# Side-chain swaps in a minibinder against a bacterial PRC-barrel domain-containing protein

Target sequence: MKMTFLKTIGLPIISEQAEGPVAFMKEVLINPETGAIMAISLVGSKKVISIADIRQWSMSGIRIVDETAIIDRSELIKLSEFSEEKERIFAKQVAKEDGRVLGIVHDFVVDTQVGQLTQLYVVKKAFFFFTVEKRIIDYREIVEILEDTVIVKNDLSGKKERIEEFFELRDKVKIMTPARYN

Starting minibinder: MDLDDLSDEEVKDILRRQYDQMAAEYRALGYSDDNIYHYFFRAAVALGFDLDRVEDVVVELRAEAKARR

All structures and binding outcomes here are predictions from modeled complexes, and none was measured.

## Y39L + L47F + E55K

Here is what Y39L + L47F + E55K did to the starting binder: it sharply lowered predicted affinity. Binder Y39 and L47, in helix 2, had rested on target P178 and L169. Binder E55, in helix 3, had formed a salt bridge with target K26 and a hydrogen bond to the backbone of target G44. A lysine facing K26 would replace attraction with repulsion, a plausible cause, although the mutant could not be placed reliably and the swaps were not separated.

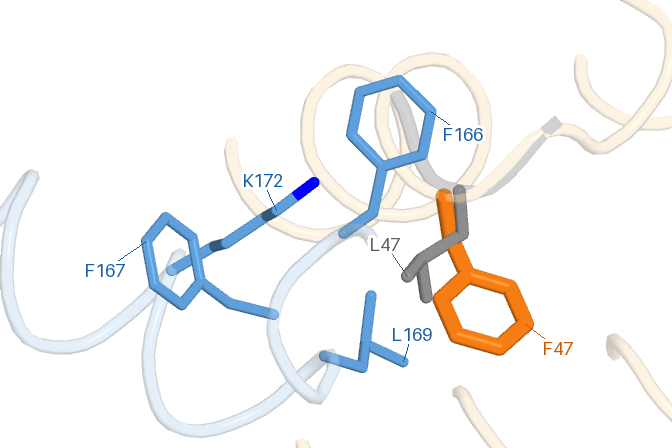
L47F overlaid on the earlier pose near target F166, F167, L169 and K172, with the old side chain gray, the new one orange and target residues blue. Each close-up shows one of several predicted models, with close polar atoms joined by dashes; some don't hold up in repeat predictions, and the text doesn't count them.

## F40Y + F41M + A43I

The predicted verdict on F40Y + F41M + A43I was greatly reduced binding. Of these helix 2 residues, only F41 had steadily touched the target, at I9 and V43. Enlarging F40 and A43 may have crowded the binder's own packing, but no dependable complex emerged to show it.

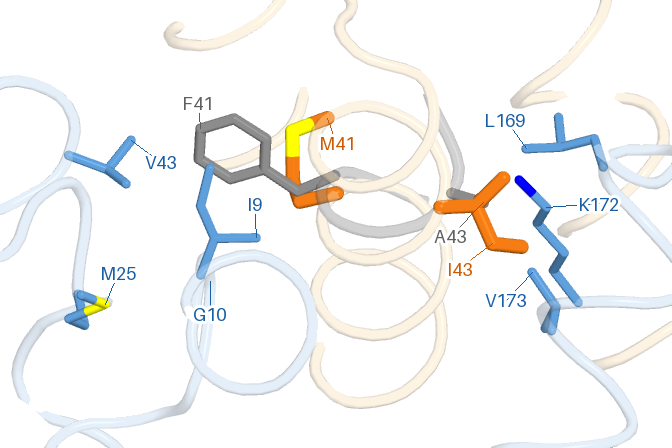
A43I and F41M overlaid on the earlier pose near target I9, V43, L169 and V173.

## F41M

F41M alone brought no real departure from the starting design's predicted affinity, and it was not kept. The flexible, nonpolar methionine covered target I9 and V43 as the ring had. The binder shifted, and its D52 gained a salt bridge to target K26. This tolerance suggests that the previous mutant suffered from F40Y, A43I or the combination.

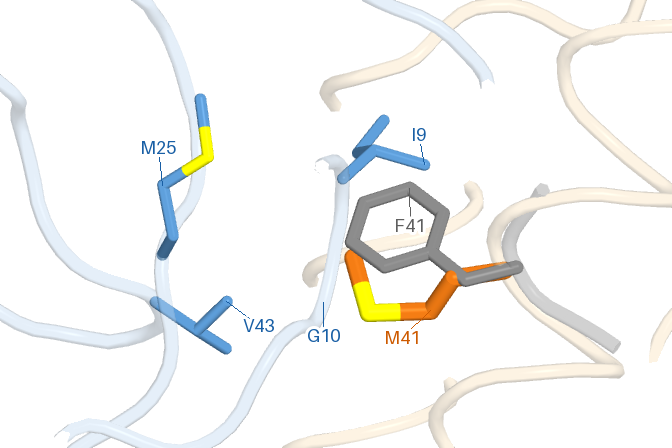
F41M beside target I9, G10, M25 and V43.

## F40Y + F41P + A43I

In the model, F40Y + F41P + A43I left the binder far worse at binding the target. No trustworthy pose was found. Proline lacks a backbone NH and could have distorted helix 2 where it met target I9 and V43. However, the other two swaps had already fared badly alongside methionine, so proline need not have been the cause.

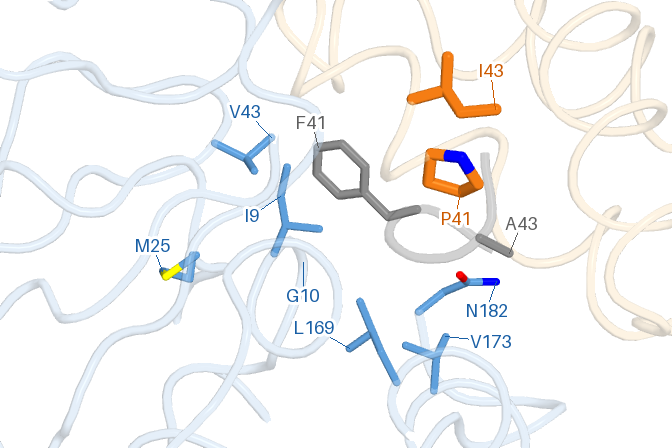
F41P and A43I with target I9, V43, L169 and V173.

## D2N + I14T + L51I

When D2N + I14T + L51I was introduced, predicted binding improved, and this mutant became the best design so far. In helix 3, I51 retained leucine's contacts with target F5, I9, K26 and F90 and added E27. Binder D52 formed salt bridges with target K26 and R88, and binder A43 met target V173.

Binder residue 2, in a loop, merely grazed target F128 before and F129 after, while residue 14, in helix 1, stayed off the interface. The branched isoleucine may have seated helix 3 better, though its share of the gain was not isolated.

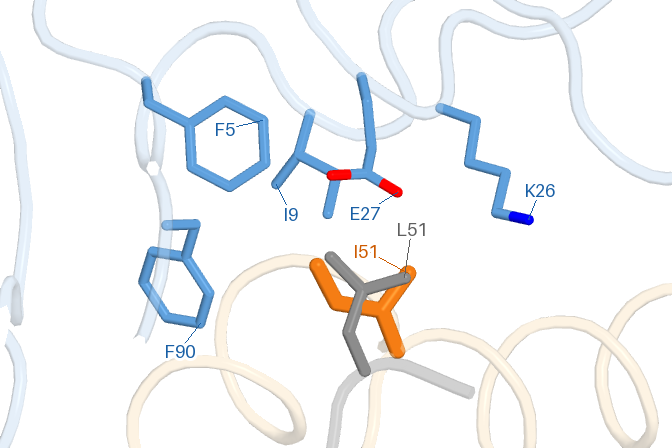
L51I among target F5, I9, K26, E27 and F90.

## I51V + V58L + R62K

For the I51V + V58L + R62K mutant, the modeled interface bound far worse and had no well-defined arrangement. All three swaps were conservative changes in helix 3. Valine may have been too short to fill the site by target F5 and F90. Equally, the larger L58 near target V43, or the loss of arginine's flat end group against target F24, could have mattered.

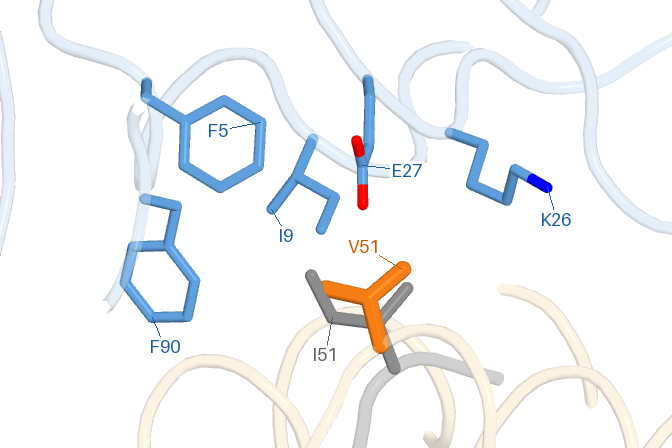
I51V beside target F5, I9, K26, E27 and F90.

## F41L + A44L + L47A

F41L + A44L + L47A lowered predicted affinity steeply. Binder F41 had lain against target I9, G10 and V43, whereas binder A44 and L47 had no persistent partner in the best design so far. Redistributing bulk along helix 2 may have spoiled its fit, but the mutant's placement was too uncertain to tell.

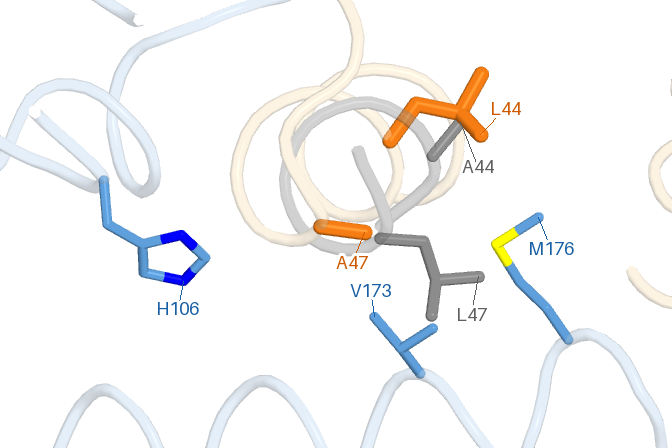
L47A and A44L overlaid on the earlier pose near target H106, V173 and M176.

## A46T

The verdict on A46T was improved predicted binding, and the swap was carried forward. The alanine, in helix 2, had touched target L169; the threonine only brushed target L6, and binder A43 lost its contact with target V173. The gain belonged to this one swap, yet the contacts did not explain it.

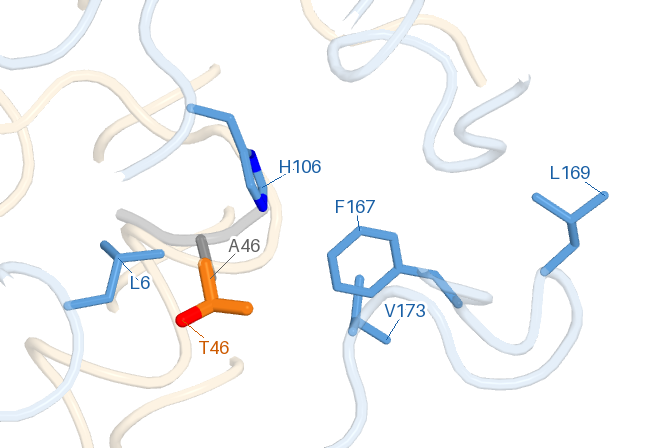
A46T with target L6, H106, F167, L169 and V173.

## F40A

F40A produced a decline in predicted affinity from the best design so far. Neither side chain held a steady target contact, but the binder moved. Its R42 gained packing against target I9 and a hydrogen bond to the backbone of target L6, while its V45 lost touch with L6. The ring probably helped position helix 2 indirectly, and the new hydrogen bond did not make up for its removal.

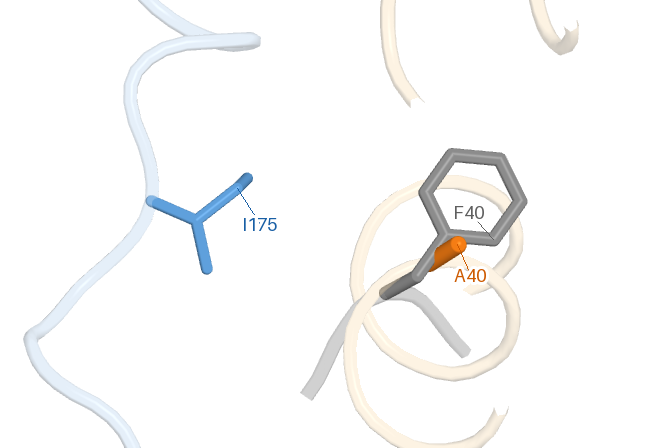
F40A near target I175.

## E55D

In the model, E55D left the binder no better or worse at binding, and it was not adopted. The shorter acid preserved the links to target K26 and G44 and added contact with target V43, while binder D52 lost its salt bridge to K26. Keeping the carboxylate seemed to matter more than its reach.

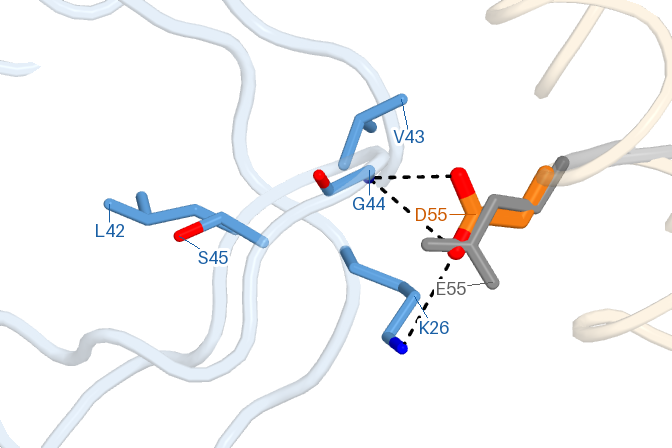
E55D beside target K26, V43 and G44.

## F41M + E55D + L61V

With F41M + E55D + L61V, predicted binding improved, and all three swaps were kept. Binder M41 held target I9 and V43 but gave up G10. Binder D55 maintained the links to target K26 and G44, and as the pose shifted, both it and binder V58 settled against target V43. Residue 61, in helix 3, remained off the interface.

F41M and E55D had each been neutral alone, the former in an earlier background. The gain could therefore reflect their cooperation, an indirect effect of L61V, or both.

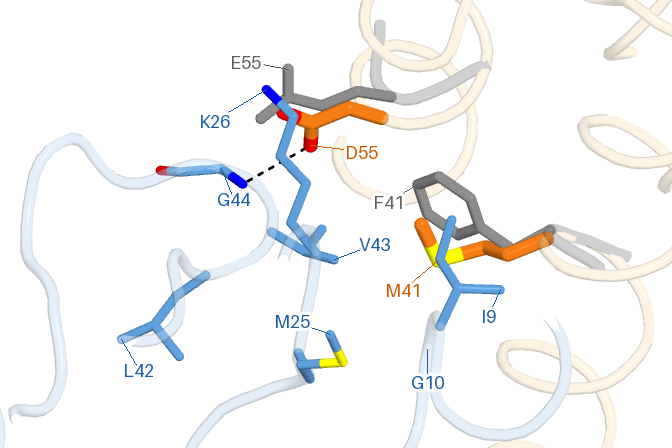
E55D and F41M with target I9, K26, V43 and G44.

## L6M + D55V + R62Y

The L6M + D55V + R62Y mutant was predicted to bind far worse, with no credible placement on the target. Binder L6, in a loop, had touched target P178, and binder R62 had lain on target F24. Valine at 55 could neither pair with target K26 nor accept a side-chain hydrogen bond from target G44, making it a likely but unproven contributor.

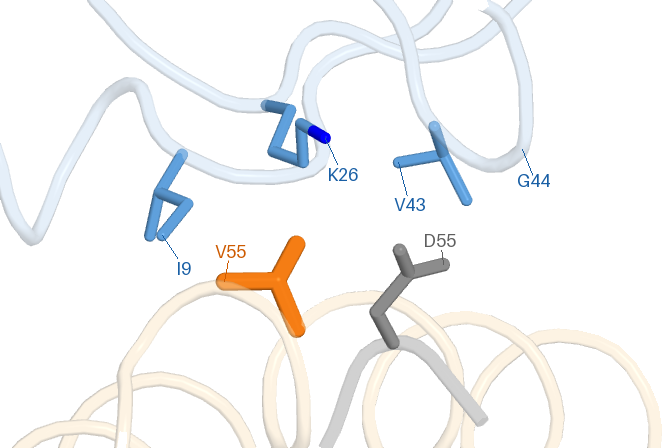
D55V near target I9, K26, V43 and G44.

## Q18L + Y37F + D55E

Q18L + Y37F + D55E kept predicted affinity about the same and was set aside. In helix 1, Q18 had touched target I175 and M176 and hydrogen-bonded to the latter's backbone; leucine lost these contacts. In helix 2, F37 met target F24 without needing tyrosine's hydroxyl, and E55 reproduced the aspartate's interactions. The Q18 hydrogen bond thus seemed dispensable, unless the other swaps offset its loss.

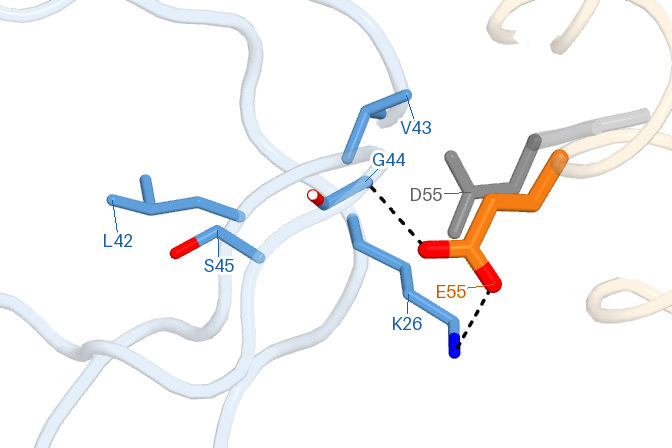
D55E beside target K26, V43 and G44.

## R53I

The computed verdict on R53I was reduced binding, so the arginine stayed. Neither residue at this helix 3 position engaged the target, leaving the result unexplained by contacts. Losing a charged, helix-favoring residue may have affected the binder itself.

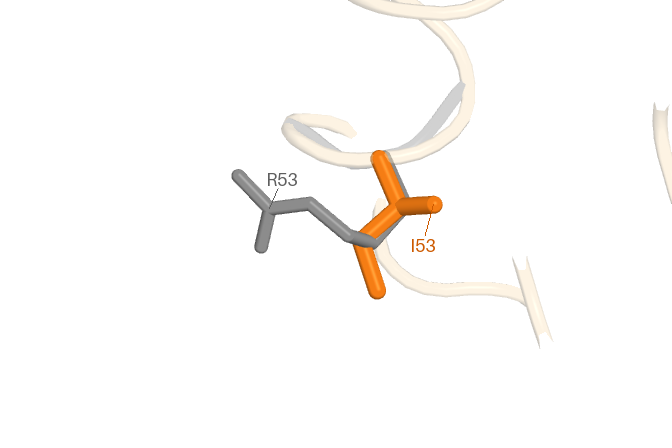
R53I, with no target residue close enough to be drawn.

## A24R + N35A + R62M

A24R + N35A + R62M gave a predicted improvement over the best design so far and replaced it. Binder residues 24, in helix 1, and 35, in helix 2, made no lasting target contact before or after. Binder M62 lay on target F24 as arginine had. Methionine may suit that ring by offering a long nonpolar surface, and alanine may have steadied helix 2, but neither was tested alone.

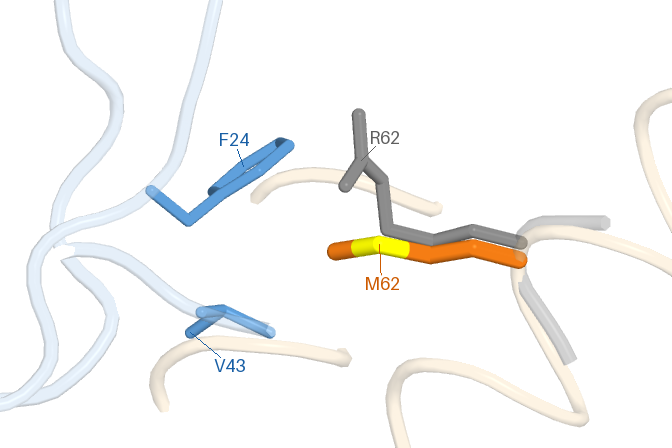
R62M beside target F24 and V43.

## Q18L + I36V + F40A

In the model, Q18L + I36V + F40A left the binder much worse at binding, without a settled pose. Binder Q18 had rested on target M176 and binder F40 had grazed it, while binder I36, in helix 2, had no target partner. F40A was the leading suspect, since it had been harmful alone and Q18L had appeared in a neutral mutant. Trimming I36 as well may have deepened the loss.

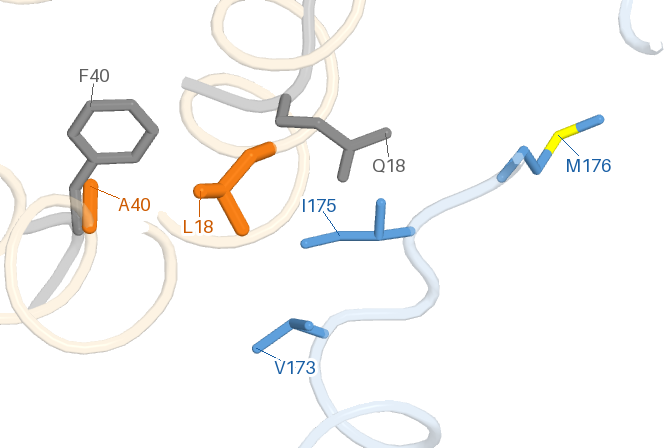
Q18L and F40A near target V173, I175 and M176.

## T14I + S32P + L47R

When T14I + S32P + L47R was introduced, predicted binding held steady, and the swaps were not retained. Binder residue 14 and loop residue 32 stayed clear of the target. Binder L47 had by then come to lie on target K172, I175 and M176; arginine touched V173 instead. This region apparently accepted more than one arrangement.

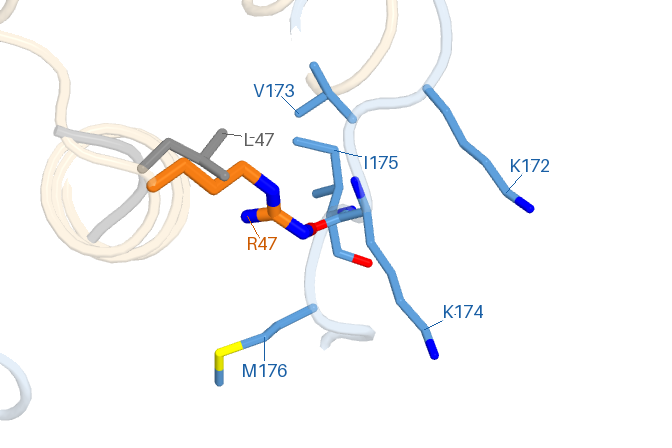
L47R with target K172, V173, I175 and M176.

## L29P + I51V + D55Y

For the L29P + I51V + D55Y mutant, the interface was predicted to bind far worse, and its geometry was unresolved. Proline entered helix 1 where leucine had skimmed target P178, valine shortened the side chain against target F5 and F90, and tyrosine removed the charge facing target K26. Any of these could have hurt.

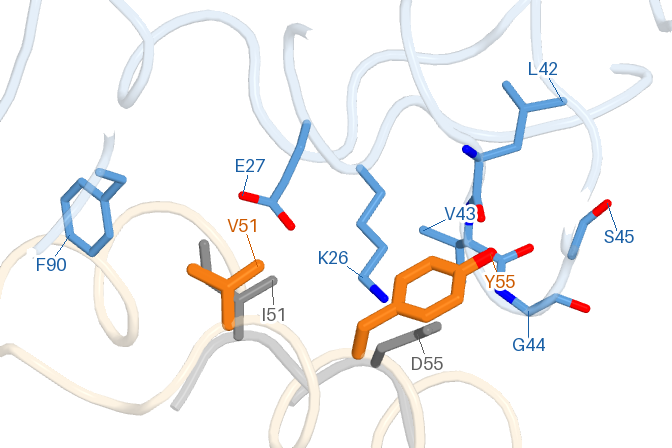
I51V and D55Y overlaid on the earlier pose near target K26, V43, G44 and F90.

## The resulting design

The best design overall carried D2N + I14T + A24R + N35A + F41M + A46T + L51I + E55D + L61V + R62M. It was predicted to bind far better than the starting binder, with a confidently modeled interface.

Final minibinder: MNLDDLSDEEVKDTLRRQYDQMAREYRALGYSDDAIYHYFMRAAVTLGFDIDRVDDVVVEVMAEAKARR

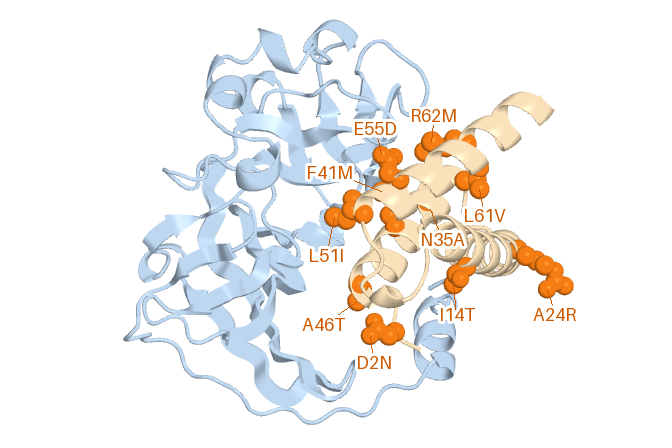
The whole final complex, with the target pale blue, the binder pale orange and side chains that differ from the start shown as orange spheres.

## What the predictions favor for this target

The predictions favored nonpolar coverage of target F5, L6, I9, V43 and F90 by helices 2 and 3. Methionine or phenylalanine served at binder 41, with valine at 45 and 58 and isoleucine at 51. Threonine beat alanine at 46, ending up against target L6. Binder H38 hydrogen-bonded to the backbone of target I9 and binder R42 lay along target L6 and K7, though neither was varied.

Beside this patch, the models favored acids: aspartate or glutamate at binder 55 for target K26 and the G44 backbone, and D52 for target K26 and R88, despite the nearby like charge of target E27. Target F24 was covered by binder D34, an aromatic ring at 37 and methionine at 62. Binder Q18, E25, Y26 and L47 met the target stretch from K172 to P178, where positions 18 and 47 appeared more forgiving.

The clearest swaps to avoid were F40A and R53I, each of which weakened predicted binding alone despite having little or no direct contact. Nonacidic residues at 55, valine at 51, proline within a helix and F40Y + A43I appeared only in mutants predicted to bind far worse, but always alongside other swaps, so those warnings are less certain.